Scientist: The site on this cytochrome c domain-containing protein from Burkholderiaceae mixes aromatic and aliphatic side chains with a lysine, an asparagine and exposed loop backbone. How does a 70-residue helical minibinder cover the greasy parts while leaving the polar groups with partners?

The target is: MKIRLNSFALAGVLLAGTMGAASGAPADATTTASANVPSFDNAQVAHGKSLYSSACAKCHGASLQGMAGPALSGPAFAPTGHSHLTIGGIYKYMSSNMPADRPGQMKDQEYADIMAFLLYSNGYRPKATKLTADMARTSSTPLVAGPGQ

The starting binder is: QRVRKLRKRVRKIRKNGKFSPEARKALKALEKILKKLEKIEDDEESPDEIEDQLEFMELYVRQLEARLKQ

Here is the predicted structure of the unmutated complex.
């Protein structure tokens, strides 16, 4: 019988290595850098991007840079630090006054999907929970540059 | 009073700026919105809802003023 140095029973130490990496519950330390920003999901970002492209980009720019209308990304729209402009204020303004040629004529959830796209475009990441129109309209969270900016 | 100050700033932007036809339409739409908000402000209805929209209007006017300096 070969003396297999299968003392690589030390290879089963992979389990022990993972035990050392099991830091328990670090989730509290990594959560909620944007805890006050309402949740939105990936499907809303995709649908909001499509709606933005067809209804908004001609005035606000394909890259949200601003044209006839204001920039909807970057420090002129979402500054670092603090802002008096809230997500609810943006939603209410958009849902009442936009698109400029047919103001208020999109569905409430379509405005919420566009809001999700704006949040994503300003450095916020999607989560599992969908952004509803009511969540967007009632948010008092200031819009500042997200962590991905 | 905030709405009246914003309307004065927009009027100054129109007077001192040169804008494409699309930009002039956007400015007219902005003035219509401000006129509507001034009427609501005078009636003192739903001040919190107006206040939120006024922050967006302030941001827009600041972006327009910055363009005039270029």
């Amino acid at each position: 019988m070969k003396i297999r140095l299968n003392s690589f029973a030390l290879a089963g130490v992979l389990l022990a290595g993972t035990m050392g990496a099991a830091s328990g519950a670090p989730a509290d330390a990594t959560t909620t850098a944007s805890a006050n920003v309402p949740s939105f999901d990936n499907a809303q970002v995709a649908h909001g991007k499509s709606l933005y492209s067809s209804a908004c980009a001609k005035c606000h720019g394909a890259s949200l840079q601003g044209m006839a209308g204001p920039a909807l990304s970057g420090p002129a729209f979402a500054p670092t630090g603090h802002s008096h402009l809230t997500i609810g204020g943006i939603y209410k303004y958009m849902s009442s006054n936009m698109p400029a040629d047919r103001p208020g004529q999109m569905k409430d959830q379509e405005y919420a999907d566009i809001m999700a796209f704006l949040l994503y475009s300003n450095g916020y990441r999607p989560k599992a929970t969908k952004l509803t129109a009511d969540m967007a309209r009632t948010s008092s969270t200031p819009l500042v540059a997200g962590p991905g900016q | 009073q905030r709405v009246r100050k914003l309307r004065k700033r927009v009027r100054k932007i129109r007077k001192n700026g040169k804008f494409s036809p699309e930009a002039r339409k956007a400015l007219k739409a902005l003035e219509k919105i401000l006129k509507k908000l001034e009427k609501i402000e005078d009636d003192e209805e739903s001040p919190d809802e107006i206040e939120d929209q006024l922050e967006f209007m302030e941001l827009y006017v600041r972006q327009l003023e910055a363009r005039l300096k270029q």

Colleague: It relies mostly on helix 3, with helix 2 alongside. Binder F56 sits among hydrophobic side chains, D52 pairs with target K92, and binder Q63 and R67 hydrogen-bond to the loop backbone. All the structures and binding outcomes here are computed, not measured. Each variant is compared with the working design, the best one so far.

Scientist: Binder L59, on helix 3, rests against target F77. What does L59V do?

Colleague: Predicted affinity increases, and V59 enters the working design. Valine contacts target L85 as well as F77, so the shorter, branched side chain may fit this hydrophobic patch more snugly.

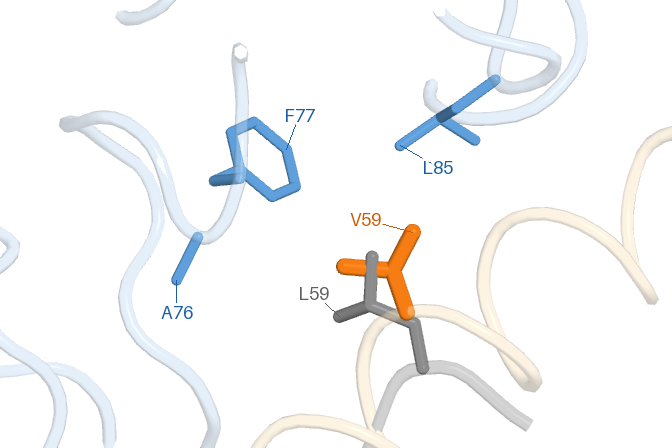
L59V beside target A76, F77 and L85, with the old side chain gray, the new one orange and target residues blue. In every panel, a dashed line is a polar contact in that particular model; the text goes by what most predictions agree on, which may be fewer bonds.

Scientist: What about K36Q/E55K/Q63I? Binder K36 grazes target N97, E55 lies against target H84 and L85, and Q63 contacts target P70 while hydrogen-bonding to the backbone of A71 and A76.

Colleague: It is predicted to be strongly deleterious, and no reliable binding pose emerges. Isoleucine cannot make glutamine's side-chain hydrogen bonds, a plausible cause, though the two charge changes could also matter.

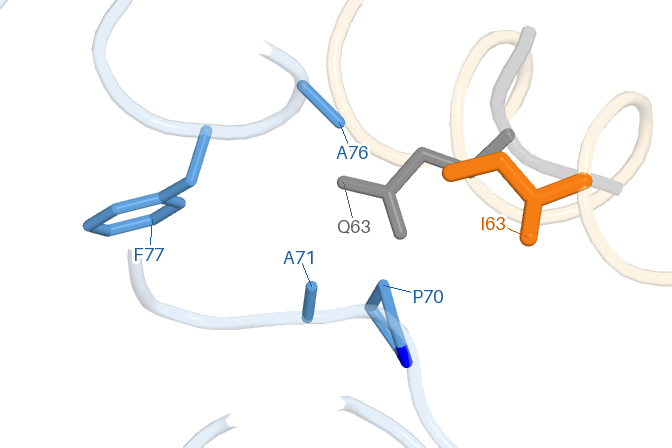
Q63I with target P70, A71, A76 and F77.

Scientist: I33V/E55D shortens two side chains. Binder I33, on helix 2, touches target Y93 and N97, while E55 touches target H84 and L85. How does that fare?

Colleague: The pair is predicted to be beneficial, and both are kept. V33 retains target N97, D55 retains target L85, and binder K36 gains a hydrogen bond to N97, although binder A23 leaves target A68. Less bulk may let the helices settle, but neither mutation can be credited alone.

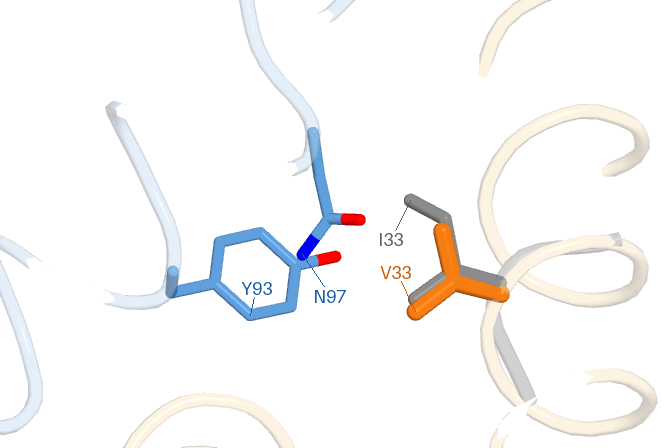
I33V with target Y93 and N97.

Scientist: Binder F56 now nestles among target F77, L85, I90 and Y93. What happens with F56M?

Colleague: It is predicted to be neutral, so F56 stays. Methionine loses I90 but keeps the other contacts, suggesting that a flexible hydrophobic chain can stand in for the ring.

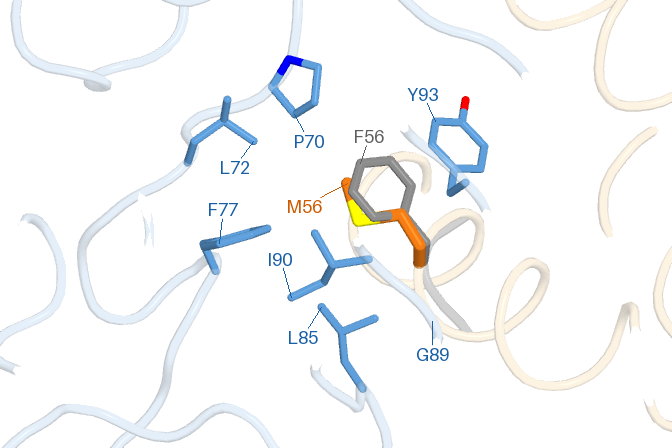
F56M amid target F77, L85, I90 and Y93.

Scientist: And A26M/Y60Q/L68A? Binder A26, on helix 2, meets target A68. On helix 3, Y60 lies on target P70 and L68 has no lasting contact.

Colleague: Predicted affinity decreases. M26 reaches target G69 and M98, and Q60 touches target P70 and Y93, but binder K36 and Q53 lose their hydrogen bonds to target N97. The larger residue at 26 may shift the binder, though this variant cannot separate the mutations.

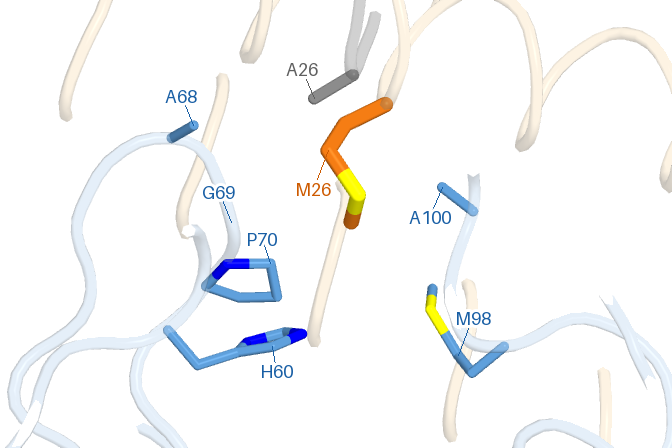
A26M with target A68, G69 and M98.

Scientist: In A29D/E49R/R67A, binder A29 only brushes target A100, as E49 does target K92, while R67 hydrogen-bonds to the backbone of target M67 and G69. What is the result?

Colleague: A large decrease in predicted affinity. D29 sits against target A100, but neither R49 nor A67 holds a steady contact. Losing arginine's hydrogen bonds probably contributes, and the new charges may add to the cost.

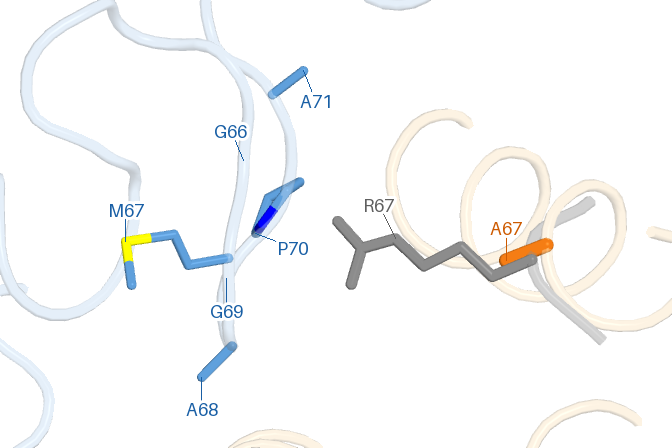
R67A beside the target loop around M67 and G69.

Scientist: Take E49L/D52E/Q53Y, on helix 3. E49 skims target K92, D52 touches target G89 and forms a salt bridge with K92, and Q53 contacts target Y93 and hydrogen-bonds to N97.

Colleague: That combination is predicted to be strongly deleterious. All three new residues touch target K92, the salt bridge survives, and Y53 hydrogen-bonds to target S96 and the K92 backbone. However, position 53 gives up target N97, and binder F56 loses target I90. The added bulk may unseat the hydrophobic center.

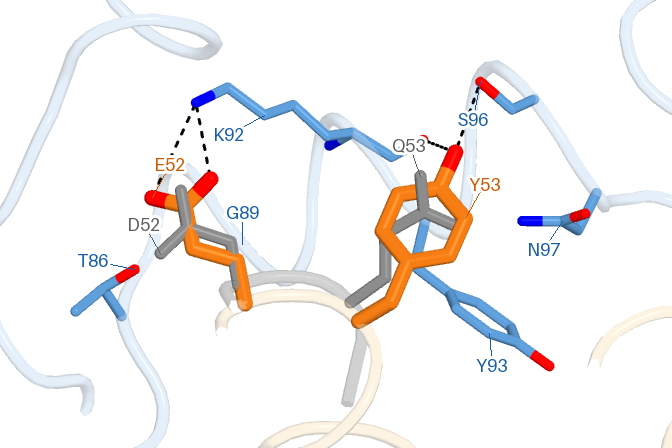
Q53Y and D52E with target G89, K92, Y93, S96 and N97.

Scientist: How about M57I/Q63M/R67M? Binder M57 leans on target Y93, and binder Q63 and R67 make those hydrogen bonds to the target's loop backbone.

Colleague: Predicted affinity decreases sharply, and the binder cannot be placed with confidence. Methionine has length but no side-chain hydrogen-bond donor, so the loop probably loses its polar partners. The share due to M57I is unknown.

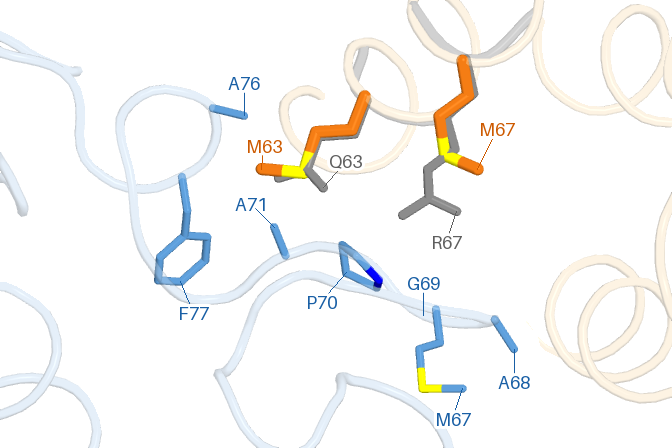
Q63M and R67M, laid onto the earlier design's pose, with target M67, G69, A71 and A76.

Scientist: What does A26M/D48E do? Binder A26 touches target A68, and binder D48 has no stable partner on the target.

Colleague: It is predicted to be deleterious. M26 contacts target C59 and A68, while E48 remains unengaged, which casts suspicion on the methionine.

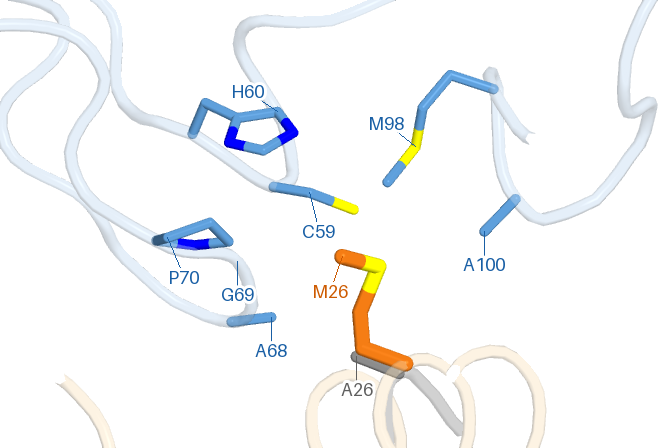
A26M with target C59, H60 and A68.

Scientist: And A26M alone, replacing that same alanine against target A68?

Colleague: Predicted affinity decreases here too, which isolates the cost. M26 touches target C59, A68 and G69, and binder A23 also meets A68. Extra contacts need not mean a better fit, and this spot on helix 2 seems to suit a small residue.

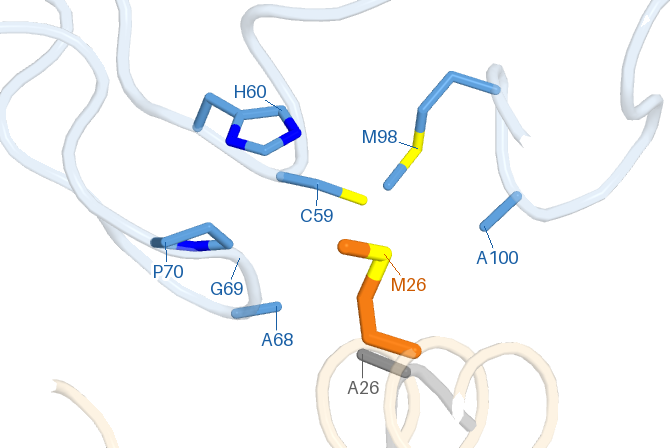
A26M with target C59, A68 and G69.

Scientist: Binder M57 lies against the ring of target Y93. What comes of M57L?

Colleague: This mutation is predicted to be beneficial and joins the working design. Leucine touches the same tyrosine, so the contacts alone don't explain the gain. Being less flexible, it may give up less freedom on binding.

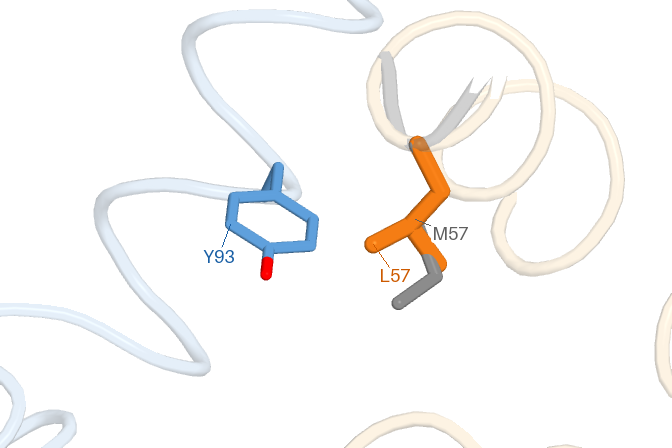
M57L with target Y93.

Scientist: Binder V59 contacts target F77 and L85. How does V59R compare?

Colleague: It is predicted to be strongly deleterious, with no dependable pose. A long, charged side chain is probably hard to accommodate on a nonpolar patch where valine is favored even over leucine.

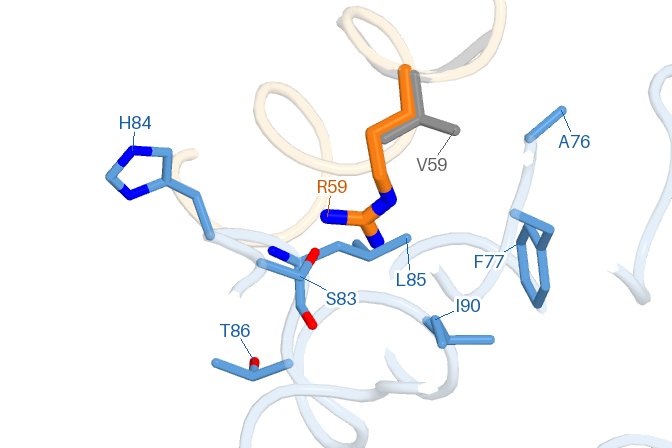
V59R, laid onto the earlier design's pose, with target F77, H84 and L85.

Scientist: Consider E22G/Y60Q/L64Y. Binder E22, on helix 2, grazes target A68. On helix 3, Y60 rests on target P70 and L64 makes no consistent contact.

Colleague: Predicted affinity increases, and all three carry forward. Y64 lies against target P70 and hydrogen-bonds to the A68 backbone, Q60 touches target P70 and Y93, and G22 remains marginal. Binder Q53 loses its hydrogen bond to target N97, and D55 moves from target L85 to H84. Tyrosine at 64 offers the loop both a ring and a hydroxyl, which may explain the gain, but no variant isolates it.

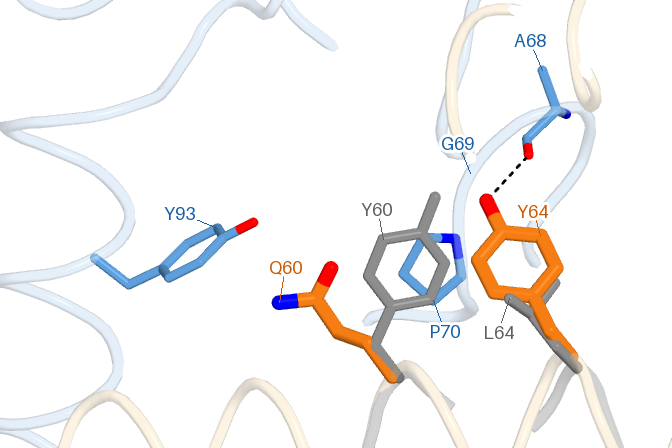
Y60Q and L64Y with target A68, G69, P70 and Y93.

Scientist: What of S20D/A26M/A29I? Binder S20, in a loop, has no steady contact, while A26 and A29 now just skim target A68 and A100, respectively.

Colleague: The set is predicted to be deleterious. D20 brushes target A68, M26 reaches target G69 and M98, and I29 meets target N97 and A100, but binder Q53 comes off target Y93. That fits the earlier cost of A26M, without clearing the other mutations.

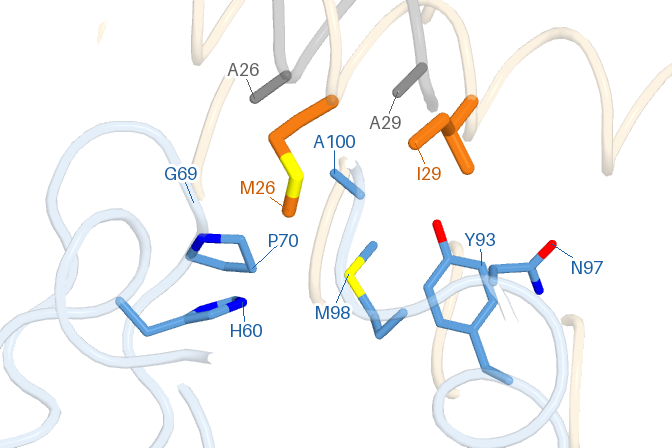
A26M and A29I with target G69, N97, M98 and A100.

Scientist: Then A29I/D48E, where binder A29 is at the edge of target A100 and binder D48 is unengaged?

Colleague: Predicted affinity decreases. I29 makes fuller contact with target A100, and E48 still finds no partner. The contacts offer no clear explanation, though bulk at 29 may be unwelcome.

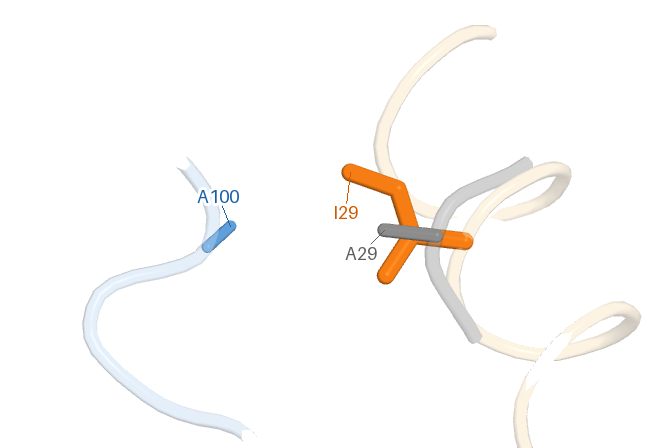
A29I with target A100.

Scientist: A29I/L57M changes that same alanine near target A100, along with the leucine on target Y93. What is predicted?

Colleague: A steep decrease in predicted affinity. I29 touches target A100 and M57 keeps target Y93. Binder K25 and L30 gain contacts, but V33 loses target N97. Undoing the favorable M57L probably compounds a cost from isoleucine.

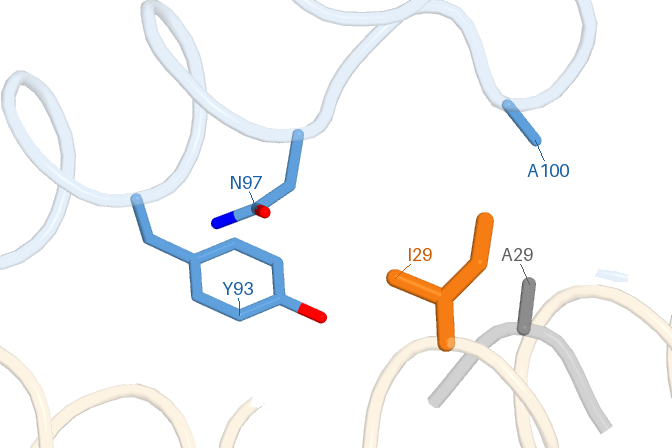
A29I with target Y93, N97 and A100.

Scientist: And V33A/F56I/L57Y? All three binder residues touch target Y93. V33 also meets target N97, and F56 meets target F77, L85 and I90.

Colleague: This variant is predicted to be strongly deleterious. A33 loses steady contact, I56 keeps only target L85 and Y93, and Y57 stays on Y93. Binder Q60 gains a hydrogen bond to that tyrosine, but this apparently cannot offset the thinner hydrophobic packing.

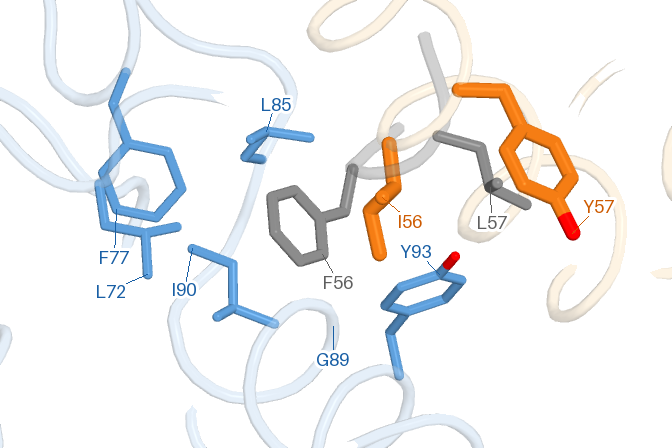
F56I and L57Y with target F77, L85, I90 and Y93.

Scientist: Which design is best overall?

Colleague: The one carrying E22G/I33V/E55D/M57L/L59V/Y60Q/L64Y. Its predicted affinity is far above that of the start, and its interface is modelled with confidence.

Its sequence is: QRVRKLRKRVRKIRKNGKFSPGARKALKALEKVLKKLEKIEDDEESPDEIEDQLDFLEVQVRQYEARLKQ

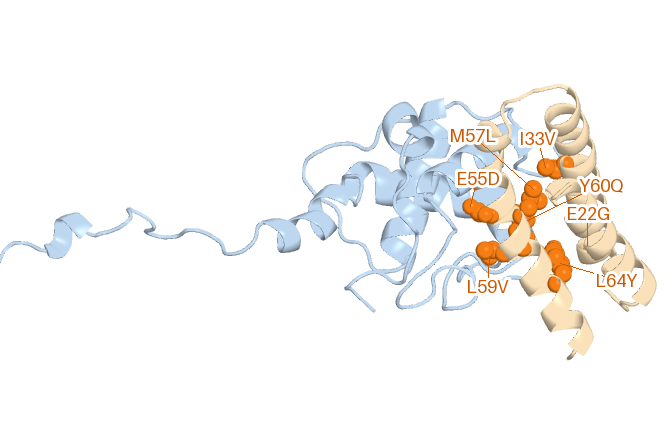
The whole final complex, with the target pale blue, the binder pale orange and side chains that differ from the start as orange spheres.

Scientist: So what does this target want from a binder?

Colleague: The predictions favor a hydrophobic center on helix 3: phenylalanine or methionine at 56 against target F77, L85 and Y93, leucine at 57 on target Y93, and compact valine at 59 by target L85. For the target's loop backbone, they favor hydrogen-bonding side chains, namely binder Q63, Y64 and R67, with Q60 beside target P70. The best design also pairs binder D52 with target K92, and binder V33 and K36 with target N97. The evidence for these surrounding positions comes only from combined mutations.

The predictions argue against arginine at binder position 59, methionine at 26, probably bulk at 29, and combinations that strip the polar groups from 63 and 67 or enlarge 52 and 53. They favor a close fit with polar groups satisfied over simply touching more of the target.